# Side-chain recognition between a minibinder and 7,8-dihydroneopterin aldolase

The target is 7,8-dihydroneopterin aldolase from Alphaproteobacteria.

Target sequence: MTDKITITNMAFYAHHGVLDEEAKLGQRFYVDLVAELDLSAAGESDDYSKAVCYGQLYDAVAAVVHGPRAHLIEAIAERCARAVLDGFPPVQGAIVTVRKPSAPIVGNLDHVSVTVTRRRGAAA

Starting minibinder sequence: NRPAQRALVAAAPAIARSVASLSPRKQVLGFYAGVVKKLEELVEENGLNPVETEELQEVGNDLLLRFRRELADKVEREAQ

In silico complex, binder last:
Amino acid sequence: MTDKITITNMAFYAHHGVLDEEAKLGQRFYVDLVAELDLSAAGESDDYSKAVCYGQLYDAVAAVVHGPRAHLIEAIAERCARAVLDGFPPVQGAIVTVRKPSAPIVGNLDHVSVTVTRRRGAAA
Amino acid sequence: NRPAQRALVAAAPAIARSVASLSPRKQVLGFYAGVVKKLEELVEENGLNPVETEELQEVGNDLLLRFRRELADKVEREAQ
Repeated sequence: MTDKITITNMAFYAHHGVLDEEAKLGQRFYVDLVAELDLSAAGESDDYSKAVCYGQLYDAVAAVVHGPRAHLIEAIAERCARAVLDGFPPVQGAIVTVRKPSAPIVGNLDHVSVTVTRRRGAAA
Repeated sequence: NRPAQRALVAAAPAIARSVASLSPRKQVLGFYAGVVKKLEELVEENGLNPVETEELQEVGNDLLLRFRRELADKVEREAQ
């Protein structure tokens, strides 16, 4: 599958993290989504009913990030990928990146991030 | 709430001094804890609502990022 919908740099403020201080203070998280699907029917017809709505994709990601606290950004990324695959049957794959700029480590860096890739029918 | 935000910013040097003798990793963690403590005091003292609290939390995050950058620069200079 080479066609995709991409939503870049979705910004959220949330209280994920393993430290009590992270739960109390909160921080910004940034999410990228690449949803893999066949875009040909929507593109050839210009028929909105044949498209996957990127507003709904955004809402699915937002619901995860504003949902239950996760300790790990790996868990946030996993939950986002699952939410997209489960909620959008035409989507065959989800590639999710979660960026965490406020990682409490000593070093000059912009952020820590993880990327997960999940596809329908893939073995666990 | 600008006065609470200014008070949090003003507290940062003292928080940084309070952890300065610790290892770099413990300085980051201790600074984080100090910012959270001061933020909680300011929220209580000023009766901040949820919107004002989140705005103050964002200021706290900026202070943490600045502290991390400054500490990392210091560690690099001392290693040279």

All structures of the complex are predicted, and the effects on binding that rank the variants are computed from them rather than measured.

## Helix 3 along the target's strands and the S102 loop

Step 1 makes E54L in helix 3 of the binder. Predicted binding after this substitution is about the same. The glutamate rests against Y13, a strand residue of the target, and the leucine does likewise. A hydrophobic side chain is a natural partner for an aromatic ring, but the methylene groups of glutamate apparently serve as well here. The starting design remains the parent, meaning the best design so far, on which the next variant is built.

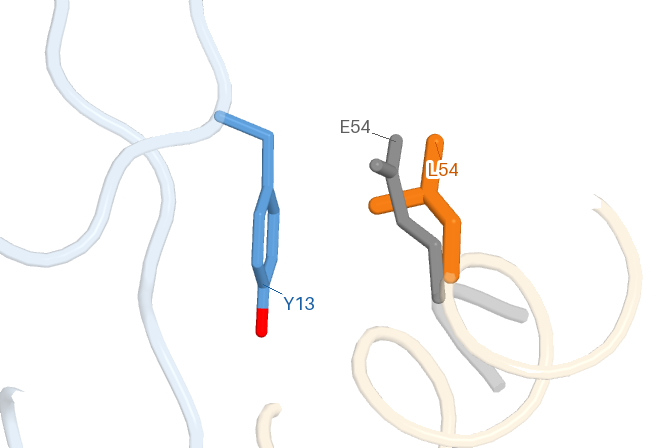
E54L is shown beside target Y13, with the old side chain in gray, the new one in orange and the target in blue. Dashes in these pictures mark polar contacts in a single prediction; the text counts only contacts that most of the models share.

Step 2 makes N61E, two turns further along helix 3. For this variant, the interface with the target is predicted to bind better. The asparagine hydrogen-bonds to target S102 and to the backbone of G26, and lies against Q27. The glutamate gives up the G26 bond but keeps the link to S102, packs against Q27, R28 and S102, and engages R28 through both a backbone hydrogen bond and a salt bridge. Its extra length and negative charge probably suit a site where hydrogen-bond donors lie next to an arginine. Binder Y32 loses contact with target P104, which does not cancel the gain. N61E is carried forward.

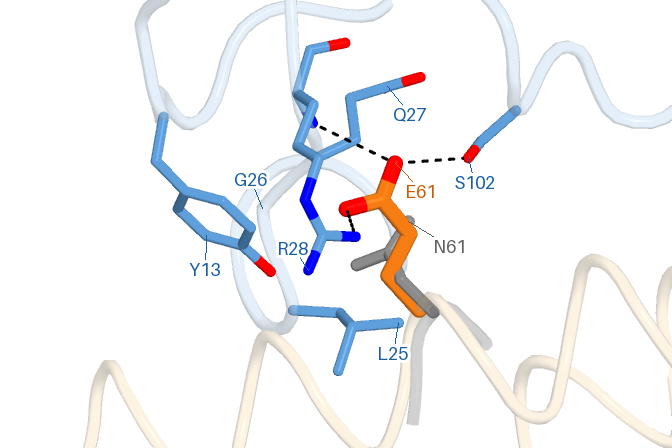
N61E is shown among target Y13, L25, G26, Q27, R28 and S102.

In step 3, introduce L64F in helix 3 and the result is an improvement in modelled binding. The leucine only grazes target S102, whereas the phenylalanine lies against both S102 and P104. Aromatic rings pair well with proline rings, and the larger side chain plausibly fills space that leucine leaves open. Nearby, binder V28 gains contact with target V106, binder Y32 returns to P104, and binder R68 shifts its packing from target I105 to L109. The parent now carries N61E and L64F.

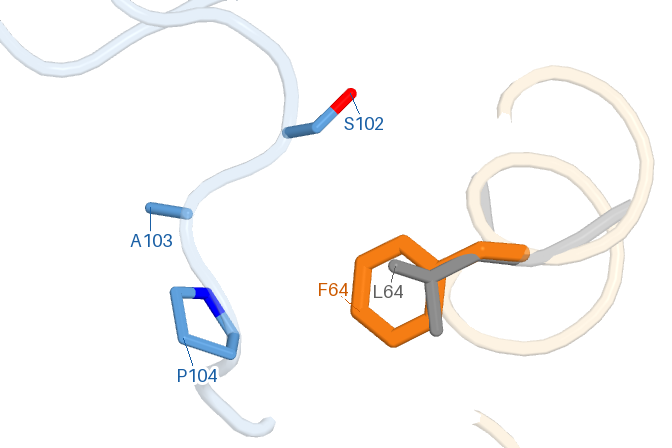
L64F is shown with target S102, A103 and P104.

Step 4 makes E70D in helix 3. Computed binding after the substitution is essentially unchanged. Neither acid has a lasting contact with the target, so shortening the side chain while keeping its charge has little to disturb. The parent keeps E70.

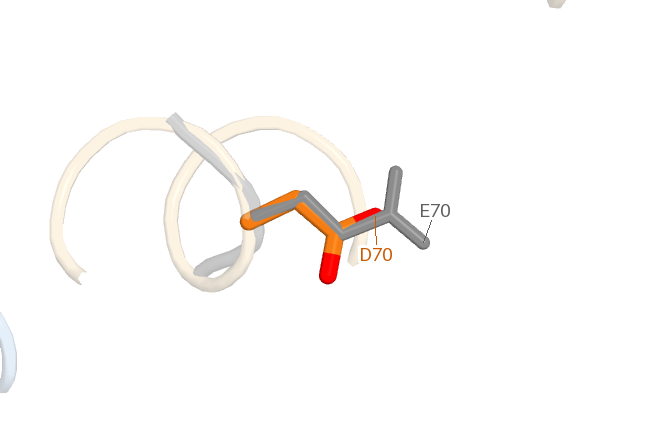
E70D is shown with no target residue near enough to be drawn.

Step 5 combines F64L and L65V, neighbors in helix 3. For this variant, the interface is predicted to bind far worse. Restored to leucine, position 64 leaves target S102 and P104 and touches L25 instead, while the valine at 65 keeps the leucine's contact with S102. Binder Y32 parts from target P104, and binder R68 moves its packing from L109 back to I105. A new hydrogen bond from binder R69 to the target's L109 backbone and a contact between binder L71 and target V106 do not compensate.

Step 3 suggests that removing the aromatic ring accounts for some of the decline. Valine, shorter than leucine and less suited to a helix, may add to it, but L65V is not tested alone. Neither substitution is kept.

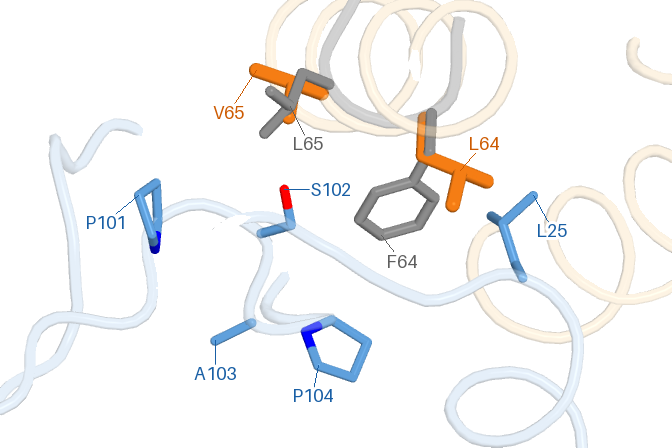
F64L and L65V are shown with target L25 and the stretch from P101 to P104.

In step 6, introduce E58D in helix 3 and what follows is a large decline in predicted binding. The parent's glutamate lies against target Y13. The aspartate, shorter by a methylene group, loses that contact and forms a salt bridge with target R28. A reasonable inference is that reaching the tyrosine matters more here than pairing charges, especially as binder E61 already engages R28. Aspartate's lower helix propensity may also contribute. The exchange that is neutral at position 70 is thus costly within the interface, and the parent stands.

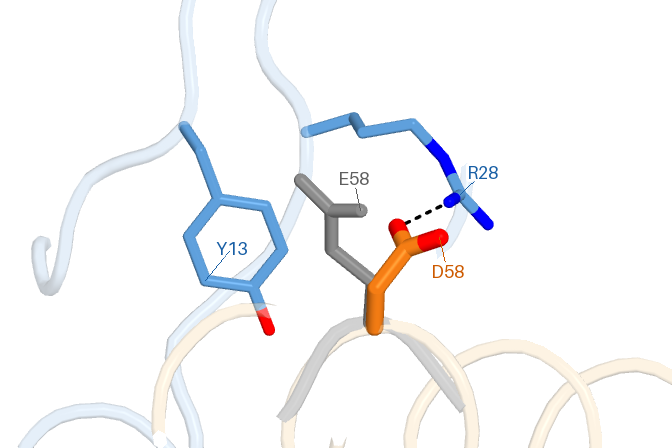
E58D is shown with target Y13 and R28.

## Helix 2 and the hydrophobic patches of the target

Step 7 pairs V28L in helix 2 with E58M in helix 3. Binding after these substitutions is predicted to be stronger. The valine at 28 contacts target P104 and V106, and the longer leucine adds I105, covering more of this nonpolar stretch of loop. The methionine at 58 preserves the contact with target Y13 and also lies along R28, which fits the idea that this position benefits from reach and can do without a charge. Elsewhere, binder L71 meets target V106, and binder Y32 loses P104.

Both substitutions plausibly bury more nonpolar surface, but they arrive together and neither can be credited separately. Both join N61E and L64F in the parent.

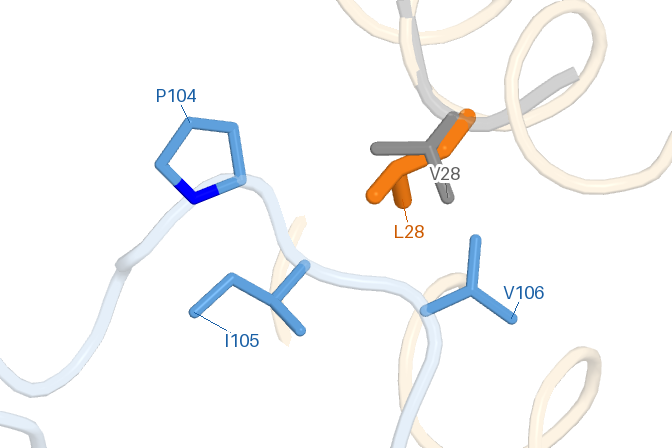
V28L is shown with target P104, I105 and V106.

Step 8 makes R25Q in helix 2. For this variant, the modelled interface binds about as well as the parent's. The arginine only brushes target P104 and V106, while the glutamine forms a hydrogen bond to the backbone of P104. Such a bond may do little more than replace one to water, which would explain the lack of a net gain. R25 stays.

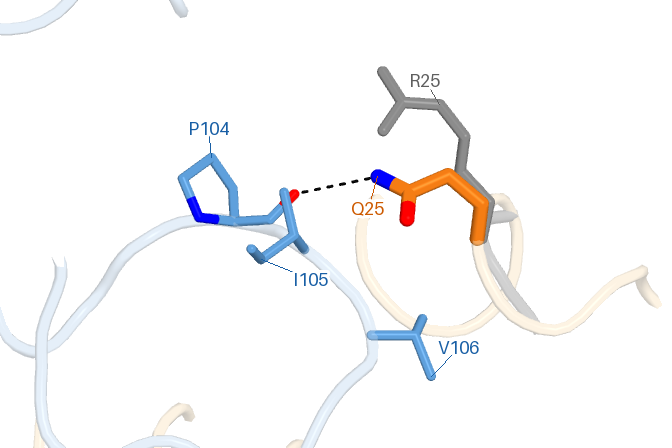
R25Q is shown near target P104, I105 and V106.

In step 9, introduce Y32F in helix 2 and there is no real shift in expected binding. Either ring contacts target L19 and the helical residues E21, E22 and L25. The ring therefore seems to supply the packing, with little help from the hydroxyl group. Binder A72 also loses its contact with target N108, at no evident cost. The parent retains the tyrosine.

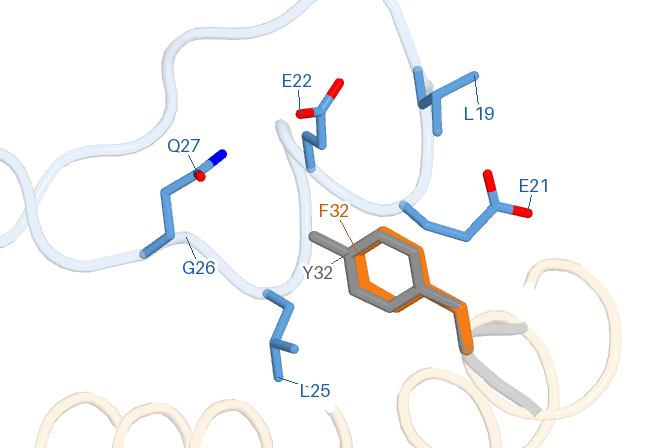
Y32F is shown with target L19, E21, E22, L25, G26 and Q27.

## The end of helix 3 beside V106 and N108

Step 10 makes L71I in helix 3. Predicted binding after this substitution is much the same. Leucine and isoleucine both rest on target V106. They are alike in size and hydrophobicity, and the contact appears indifferent to where the side chain branches. The substitution is not carried forward.

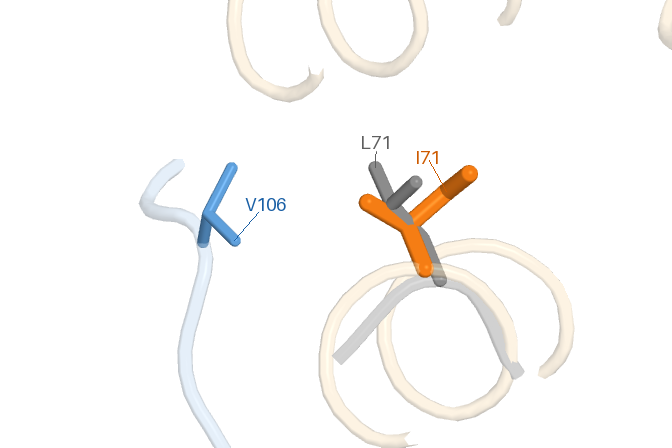
L71I is shown beside target V106.

Step 11 makes E76R near the end of helix 3. For this variant, the interface is computed to bind about as before. The glutamate hydrogen-bonds to target N108, whereas the arginine scarcely reaches it, and binder A72 also slips away from N108. That even a charge reversal is tolerated suggests that these contacts contribute little. The parent keeps E76.

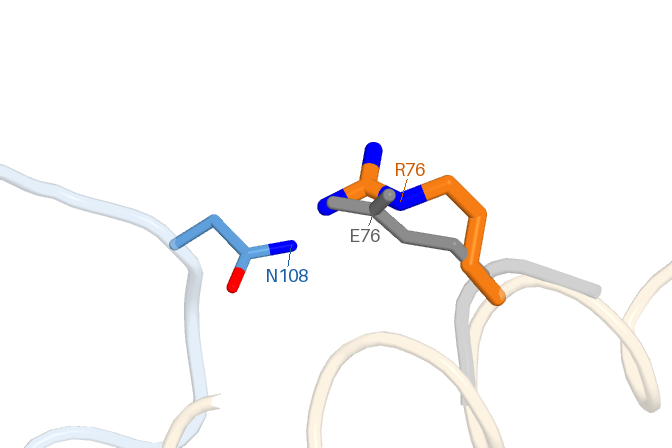
E76R is shown near target N108.

## Around Y13, L25 and the rim of the interface

In step 12, introduce Q57K in helix 3 and the prediction is no appreciable shift in binding. The glutamine packs against target Y13 and L25, has a backbone hydrogen bond with Y13, and bonds to the backbone of K24. The lysine preserves all of this and adds a hydrogen bond to target H15. The cost of drawing a charged amine partly out of water may offset the new bond, though the contacts alone do not settle the matter. Q57 remains in the parent.

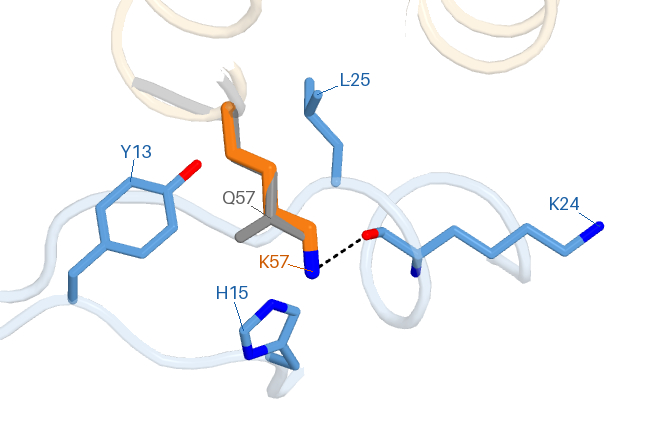
Q57K is shown with target Y13, H15, K24 and L25.

Step 13 returns to helix 2 with R25F. Modelled binding after the substitution is about the same. The phenylalanine settles on target V106, where the arginine makes only glancing contact with P104 and V106. Binder R68 gains target I105, while binder A72 loses N108. Taken with step 8, this suggests a peripheral position, where neither a hydrogen bond nor a nonpolar contact adds much. The parent is unchanged.

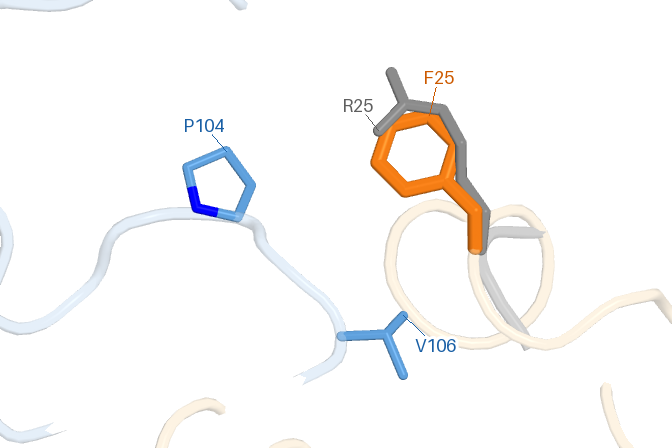
R25F is shown with target P104 and V106.

Step 14 makes R66A in helix 3. For the alanine variant, the interface is expected to bind much as the parent's does. Neither residue maintains contact with the target, so removing the long, charged side chain appears to take nothing from the interface. R66 is retained.

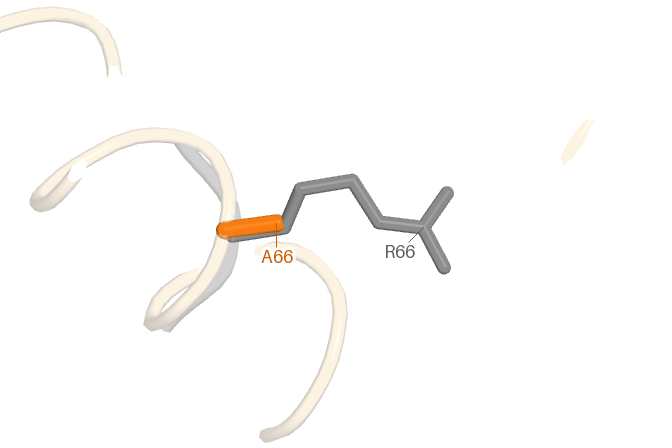
R66A is shown with no target residue close enough to appear.

In step 15, introduce L39V in helix 2 together with A72K in helix 3, and predicted binding hardly moves. The valine packs against target L25, which the leucine only skims, and binder V35 also comes into contact with L25. The lysine keeps the alanine's contacts with target G107 and N108 and extends to V106, but binder L71 loses V106. One side chain may simply be replacing another on the same patch, although opposing effects of the two substitutions cannot be excluded from this step alone. Neither is adopted.

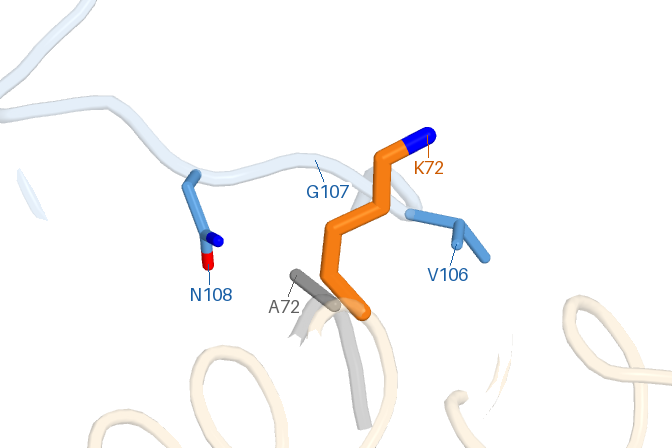
A72K is shown with target V106, G107 and N108.

Step 16 makes L39V by itself. Computed binding after this substitution is again about the same. As before, the valine turns a marginal contact with target L25 into steady packing, and the contacts do not explain why this brings no benefit. Since L39V is neutral alone, it is unlikely to be masking a sizeable effect of A72K in step 15. The parent keeps L39.

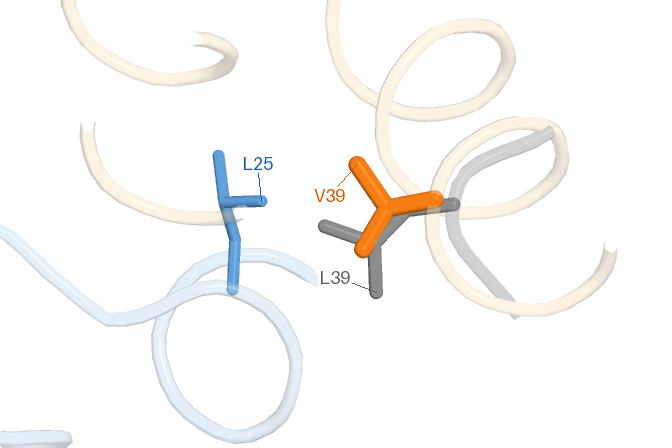
L39V is shown beside target L25.

## The interface as a whole

The best design of the series is the parent established in step 7, carrying V28L, E58M, N61E and L64F. Its predicted binding is far better than that of the starting design, and its interface is modelled with confidence.

Final sequence: NRPAQRALVAAAPAIARSVASLSPRKQLLGFYAGVVKKLEELVEENGLNPVETEELQMVGEDLFLRFRRELADKVEREAQ

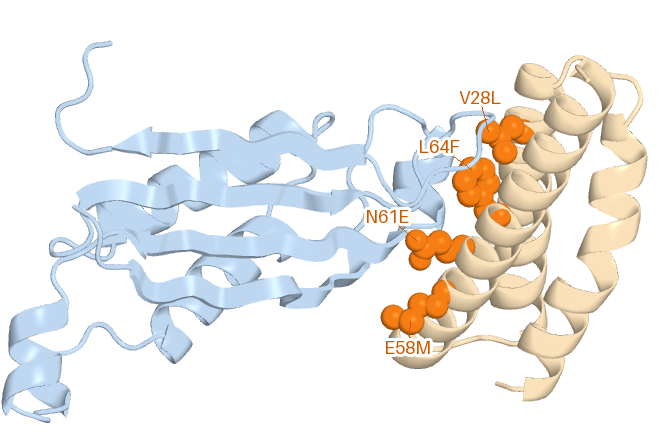
The whole final complex is shown with the target in pale blue, the binder in pale orange and the side chains that differ from the start as orange spheres.

The predictions favor a binder whose helix 3 spans the target's strand residues Y13, Q27 and R28 and the loop around S102 and P104. The clearest preferences, each isolated by a single substitution, are for glutamate at binder position 61, linking R28 and S102, and an aromatic ring at 64, against S102 and P104. Leucine at 28, covering target P104 to V106, and methionine at 58, reaching Y13 and R28, are favored as a pair.

Around this center, either tyrosine or phenylalanine serves at binder position 32, glutamine or lysine at 57, and leucine or isoleucine at 71. Binder R68 hydrogen-bonds to the target backbone at P101, A103 and L109, but it is never substituted, so its importance is inferred from structure alone. The substitutions tried at binder positions 25, 39, 54, 66, 70, 72 and 76 leave predicted binding about where it is.

The predictions argue against shortening position 58 to aspartate, even in exchange for a salt bridge, and against shrinking positions 64 and 65 together. They favor side chains long enough to cover the target's Y13 and P104, with an acid placed to meet both R28 and S102, and they show little return from extra contacts at the rim.